A phenylalanine on one of the target's strands sits amid the site studied here, with other aromatic rings nearby and the chain's N-terminal loop to one side. The target is a KTSC domain-containing protein from an unclassified Mesorhizobium, and the binder is a 94-residue minibinder.

Target sequence: MPSTSIEKTKYDPTSRILSVWFVASGKRYDFEEVPPETYAALRSAFVKGRYFNDHIRNHFRYRQVPD

Starting binder: NEEEEAGEIDEDGFVSLAFALRMMNIHAKMKLAKYPGDPEFARMVKVHLKVMKKTLKTEKFKSVSELNAWLHDTLSMVLMDFEMSQAVKAKAAQ

This is the structural model for those sequences.
């Protein structure tokens, strides 16, 4: 199932920062200290919203990146 | 004309577009009730519905259950998007 809520993601394995761009708000969030296996699981998840909410949103520190 | 009398399943055995669009609007209304009258959330939902409508025109769903799960999930992410934005604002005000 394609995700319509996330425009794109970017993961830097060196810094372990996961960047997520949301479609509805147009905002970017950077999640810190995200393991590579968590990013891989997000990419392969069938229900990405549930995975994100259960395993990312409240498990890693995040910041909204200013435009 | 699929929209005049929306059966759940079309001739090809997939959830019909007319029924899917009707379910999309029902799910959106339920989500909007979480923050009634909030103009930012309403705007965000409206933006997202445009993308969902495009997806419903190109994707086929094998069952109403599959459709409802997808509708719930993608609209729950709009709610989460809004709530994350609100949390950032609250922290910045401290």
């Amino acid at each position: 199932m394609p995700s319509t809520s996330i425009e794109k993601t970017k993961y830097d394995p060196t810094s372990r920062i996961l960047s997520v761009w949301f479609v509805a708000s147009g905002k970017r969030y950077d999640f810190e200290e995200v393991p590579p296996e968590t990013y891989a699981a997000l990419r392969s998840a069938f229900v990405k919203g549930r995975y994100f909410n259960d395993h990312i949103r409240n498990h890693f520190r995040y910041r909204q990146v200013p435009d | 004309n699929e929209e005049e009398e929306a059966g759940e399943i079309d001739e090809d055995g997939f959830v019909s577009l007319a029924f899917a669009l009707r379910m999309m609007n029902i799910h959106a209304k339920m989500k909007l009730a979480k923050y009634p009258g909030d103009p930012e959330f309403a705007r965000m939902v409206k933006v997202h519905l445009k993308v969902m409508k495009k997806t419903l025109k190109t994707e086929k769903f094998k069952s109403v259950s599959e459709l409802n799960a997808w509708l719930h999930d993608t609209l729950s992410m709009v709610l989460m998007d809004f709530e994350m934005s609100q949390a950032v604002k609250a922290k910045a005000a401290q």

All structures and binding outcomes here are computed, not measured. Each variant is compared with the working design, the best binder so far.

## Variant 1: position 61

Might the F61→M variant be expected to bind the target more poorly?

Result: No; binding should be similar. Binder F61 lies in a loop and rests against target M1, and methionine does the same. A flexible hydrophobic chain seems to serve as well as a ring here. The working design keeps F61.

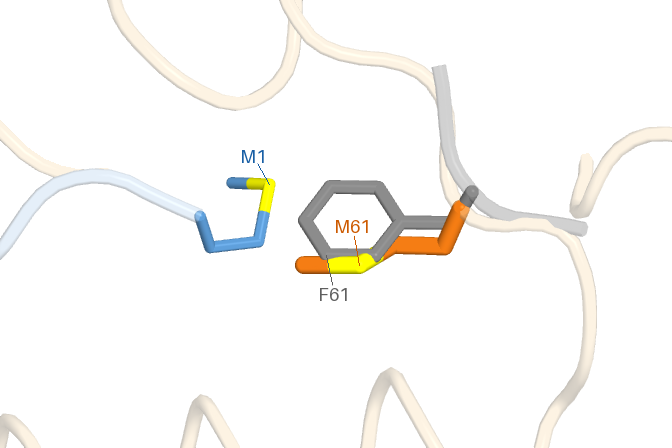
F61→M beside target M1, with the old side chain in gray, the new one in orange and the target in blue. The close-ups each come from a single predicted structure, whose polar contacts are dashed; only those that persist from model to model count as bonds in the text.

## Variant 2: position 83

Does E83→T leave binding intact?

Result: Yes, predicted binding is essentially untouched. On binder helix 4, E83 forms a salt bridge with target R57, whereas threonine offers the arginine a hydrogen bond. A neutral polar partner is apparently enough. The mutation is not carried forward.

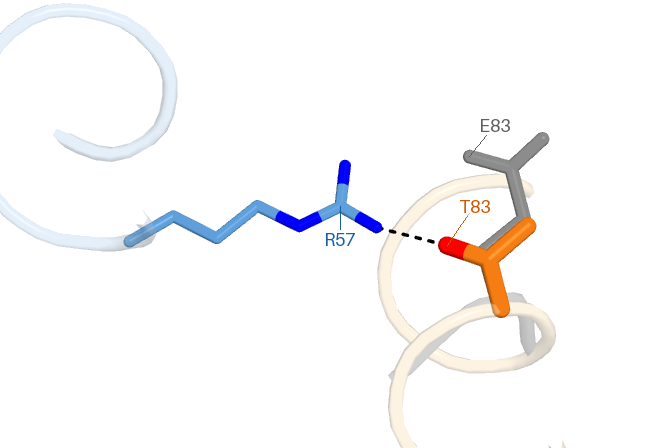
E83→T next to target R57.

## Variant 3: positions 55 and 81

Does T55→G/D81→S leave the binder's affinity intact?

Result: No, predicted affinity drops. Binder T55, on helix 3, leans on target T4, and glycine has no side chain to do so. Binder D81, on helix 4, touches target F22 and hydrogen-bonds to both the backbone and side chain of S25; serine retains only the F22 contact. Binder W70 also loses its packing with target T4, and binder T74 its hydrogen bond to that residue. Either mutation could be responsible, and both are discarded.

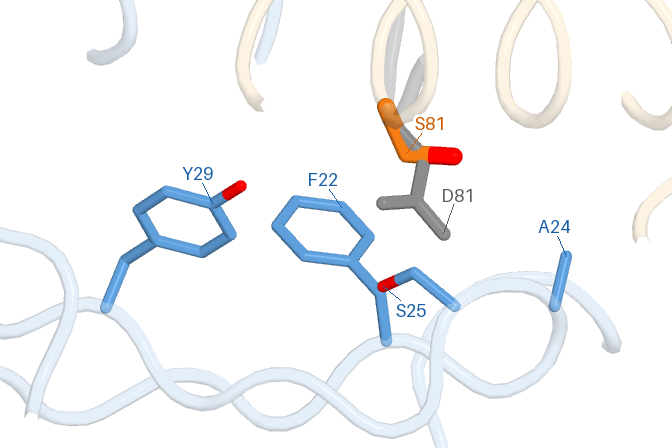
D81→S with target F22, A24, S25 and Y29.

## Variant 4: positions 77 and 84

Verdict on M77→N/M84→D?

Result: Strongly detrimental in the prediction. Both methionines belong to binder helix 4. M77 nestles against target S5, I6 and G49, while M84 sits among the rings of target F22, Y29, F31 and Y62. The variant cannot be placed reliably on the target, so its contacts are unknown. Burying an amide or a charge in these largely nonpolar surroundings is probably costly, though the two effects cannot be separated. Both methionines stay.

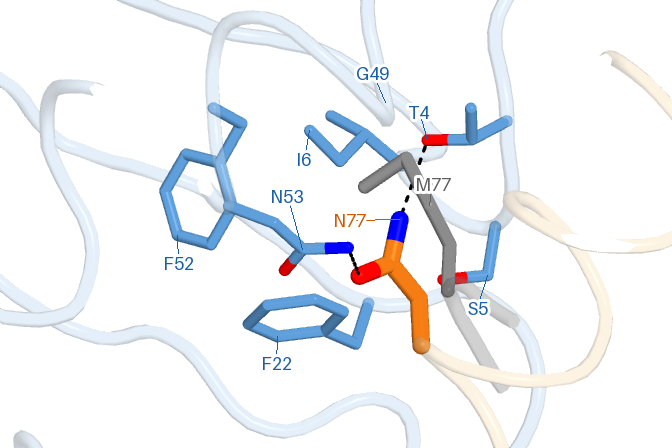
M77→N among target S5, I6, F22, G49 and F52.

## Variant 5: position 81

What's the verdict on D81→L?

Result: Unfavorable, with much weaker binding predicted. No dependable bound arrangement emerges. Leucine is close to aspartate in size but cannot accept hydrogen bonds from target S25, a likely reason for the loss. This mutation comes alone, so it shows that binder position 81 matters in its own right. D81 is retained.

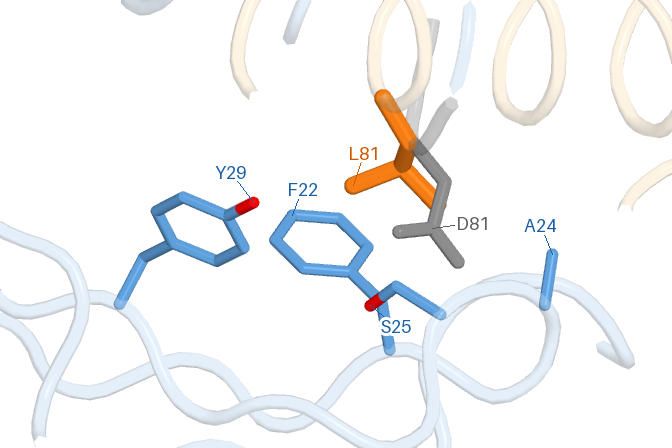
D81→L near target F22, A24, S25 and Y29.

## Variant 6: position 80

Hypothetically, would M80→L make this binder worse or better at binding the target?

Result: Neither, according to the prediction. Binder M80, on helix 4, lies against target F52, N53 and R57. Leucine keeps those neighbors and reaches target F22, as binder M77 now does too. One hydrophobic side chain seems to stand in for another, and the added contacts bring no clear gain. M80 remains.

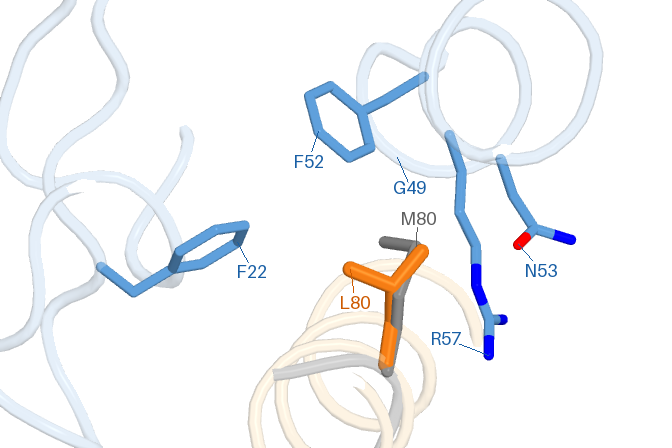
M80→L with target F22, F52, N53 and R57.

## Variant 7: positions 77 and 84

Might the M77→H/M84→I variant be expected to bind more poorly?

Result: Yes, far poorer binding is expected. The model finds no convincing way to dock it. Histidine brings a rigid, polar ring to the space by target I6 and G49, and isoleucine, though hydrophobic, may be too short to fill the target's aromatic cluster. As with asparagine and aspartate, the pair may lack methionine's long, adaptable nonpolar reach, but neither mutation can be singled out. Both are dropped.

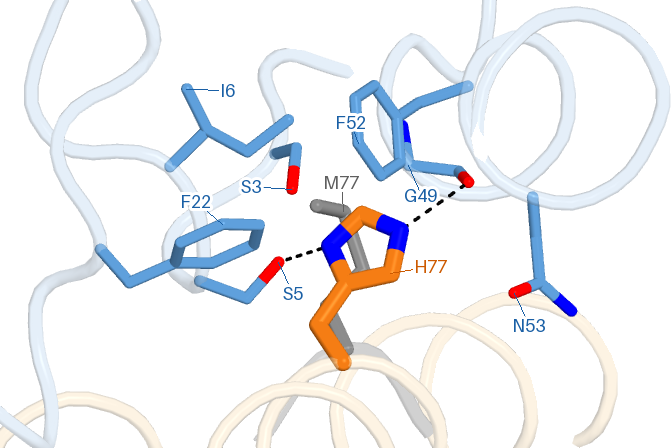
M77→H among target S5, I6, F22, G49 and F52.

## Variant 8: position 88

Does V88→F leave binding intact?

Result: No, it impairs predicted binding. Near the end of binder helix 4, valine and phenylalanine both touch target Q64. Elsewhere, binder D73 gains packing with target R50 and binder M77 with F22, while binder H48 loses its hydrogen bond to target S5. The bulky ring may nudge the binder out of position, but the contacts give no clear explanation. V88 stays.

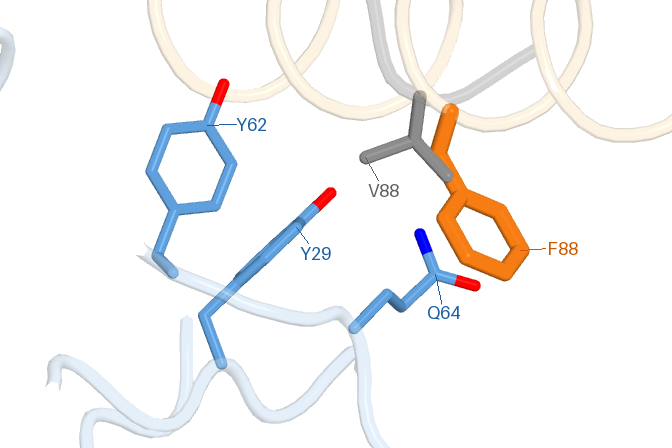
V88→F beside target Y29, Y62 and Q64.

## Variant 9: positions 44 and 80

Does M44→V/M80→K leave the binder's affinity intact?

Result: No, predicted affinity falls sharply, and the binder's placement becomes uncertain. M44, on binder helix 3, covers target A24 and S25, which the shorter valine may not reach. Lysine at binder position 80 would put a positive charge beside target F52 and the likewise positive R57. Either could do harm, and neither is adopted.

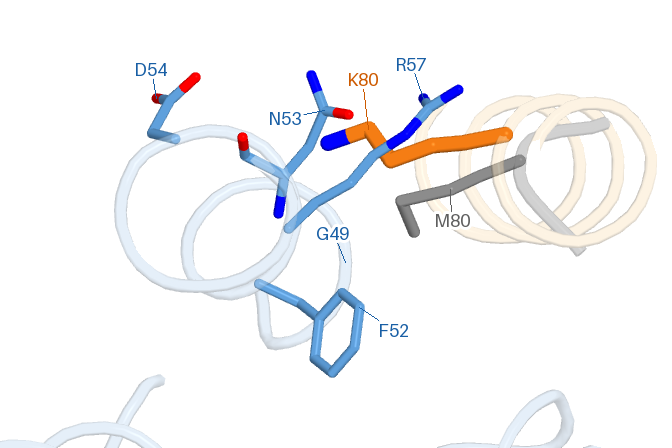
M80→K, laid onto the earlier design's pose, with target F52, N53, D54 and R57.

## Variant 10: position 66

Verdict on E66→W?

Result: Neutral, as modelled. Binder E66, on helix 4, only grazes target M1. Tryptophan instead lies against target F46. An aromatic ring evidently fits at this edge of the site, but that contact alone seems to add little. The working design is unchanged.

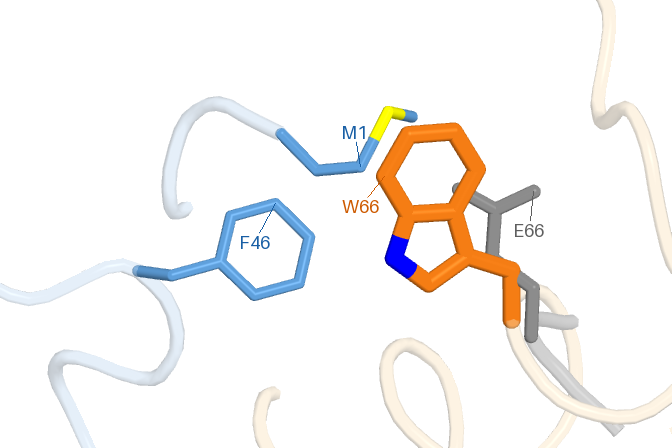
E66→W near target M1 and F46.

## Variant 11: position 48

What's the verdict on H48→Q?

Result: Favorable: predicted binding improves greatly. On binder helix 3, H48 presses against target T4 and S5 and hydrogen-bonds to both, including the T4 backbone. Glutamine keeps the bonds to T4 and lets go of S5. Binder V47 now meets target A24, and binder M77 meets F22. Meanwhile binder T74 loses its hydrogen bonds to target T4 and S5, and binder W70 its packing with T4.

A slimmer, more flexible polar side chain may let the helices settle better, although these contact changes do not readily account for so large a gain. Q48 enters the working design.

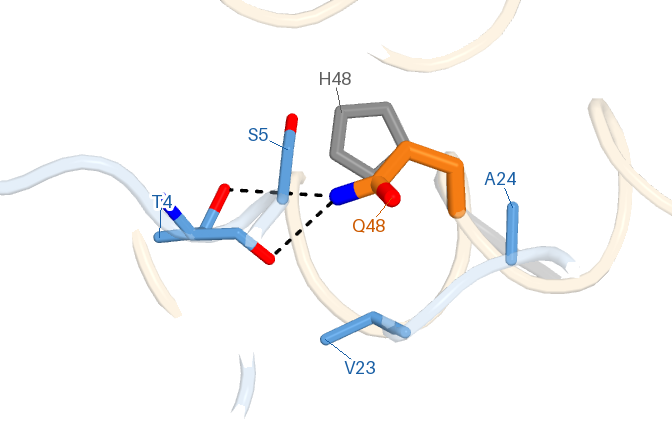
H48→Q with target T4, S5, V23 and A24.

## Variant 12: position 80

Hypothetically, would M80→I make this binder worse or better?

Result: Better, by the prediction. In the working design, which now has Q48, binder M80 touches only target N53 and R57. Isoleucine restores the contact with target F52, and binder W70 regains T4. Leucine also touched F52 without benefit, albeit in the earlier design, so the advantage may lie in isoleucine's compact, branched shape. I80 is carried forward.

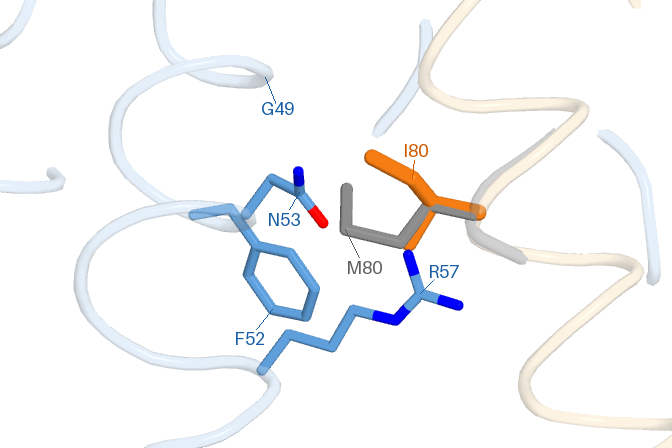
M80→I against target F52, N53 and R57.

## Variant 13: position 55

Might the T55→Q variant be expected to bind more poorly?

Result: No; binding should be about the same. Binder T55 rests on target T4, and glutamine hydrogen-bonds to it instead, while binder V51 loses touch with T4. The new bond may simply offset the lost packing. T55 is kept.

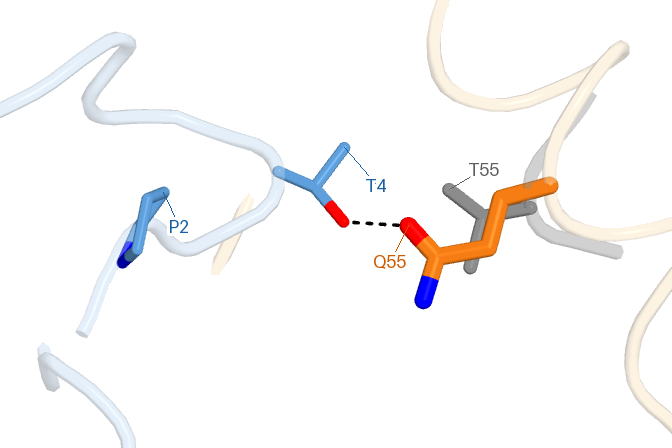
T55→Q beside target P2 and T4.

## Variant 14: positions 80 and 81

Does I80→M/D81→A leave binding intact?

Result: No, predicted binding weakens. Methionine keeps isoleucine's target neighbors and adds F22, though binder M84 loses contact with target F52. Alanine still touches target F22 but gives up all of aspartate's contact with S25. Losing those hydrogen bonds fits the serine and leucine results, yet this variant also undoes the helpful isoleucine, so the cost cannot be assigned to alanine alone. I80 and D81 both stay.

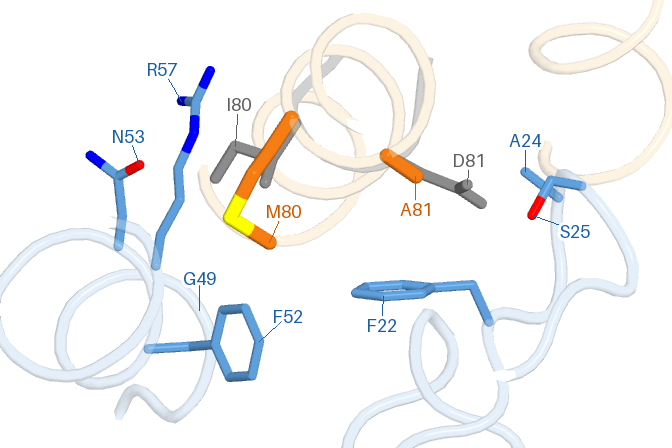
I80→M/D81→A with target F22, S25, F52, N53 and R57.

## Variant 15: positions 66 and 79

Does E66→Y/L79→I leave the binder's affinity intact?

Result: Predicted affinity actually increases. Binder E66 touches only target M1, whereas tyrosine spreads across M1, P2 and F46 and hydrogen-bonds to the M1 backbone. Binder Q48 gains contact with target V23, and binder W70 packs against P2. Position 79, also on helix 4, has no lasting target contact as leucine or isoleucine.

Tyrosine's combination of ring and hydroxyl could explain a gain that tryptophan did not give, but an indirect contribution from I79 cannot be excluded. Both mutations join the working design.

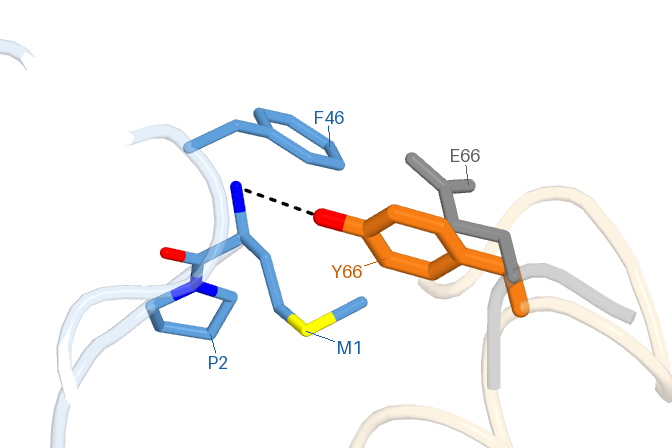
E66→Y with target M1, P2 and F46.

## Variant 16: position 77

Verdict on M77→K?

Result: Severely detrimental to predicted binding. Binder M77 now contacts target S5, I6, F22, G49 and F52. Lysine keeps S5, I6 and G49 but loses both phenylalanines, although binder I80 picks up F22. A charged tip probably suits this nonpolar recess poorly. That reading also fits the variants with polar asparagine and histidine here, and this time the position is tested alone. M77 stays.

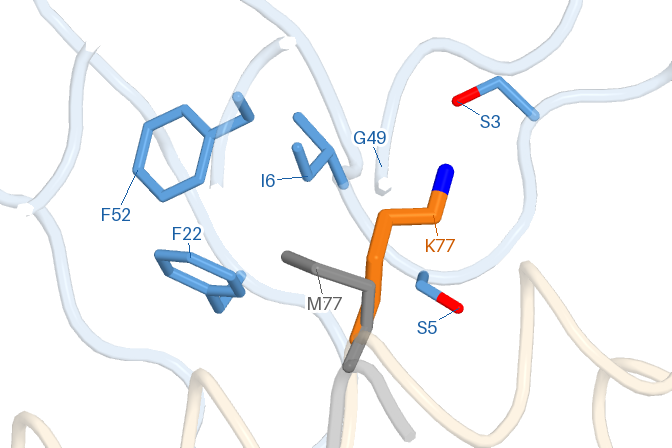
M77→K among target S5, I6, F22, G49 and F52.

## What the target wants

The best design overall is variant 15, which carries H48→Q/E66→Y/L79→I/M80→I. It is predicted to bind far better than the starting binder, with a confidently modelled interface.

Final binder: NEEEEAGEIDEDGFVSLAFALRMMNIHAKMKLAKYPGDPEFARMVKVQLKVMKKTLKTEKFKSVSYLNAWLHDTLSMVIIDFEMSQAVKAKAAQ

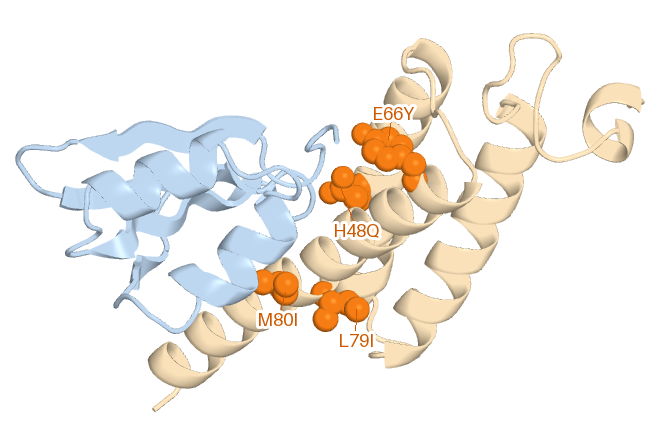
The final complex, with the target in pale blue, the binder in pale orange and the side chains that differ from the start as orange spheres.

The predictions favor a hydrophobic face on binder helix 4. M77 fills the recess by target I6, F22 and F52, and isoleucine is the preferred residue at position 80, against target F52. Binder M84 sits in the target's aromatic cluster, though it is only ever changed together with M77. Between them, binder D81 supplies hydrogen bonds to target S25 and is best kept.

Along the target's N-terminal loop, the predictions favor glutamine at binder position 48, bonded to the T4 backbone, and tyrosine at 66, tested only alongside I79. Binder W70, never mutated, also covers this loop. There is more freedom at binder positions 55, 61 and 83, which tolerate glutamine, methionine and threonine respectively.

The predictions argue against a charge at binder position 77, leucine at 81 and a bulky ring at 88. Paired mutations also warn, less conclusively, against polar residues at 77, aspartate or isoleucine at 84, lysine at 80, and shorter side chains at 44, 55 and 81.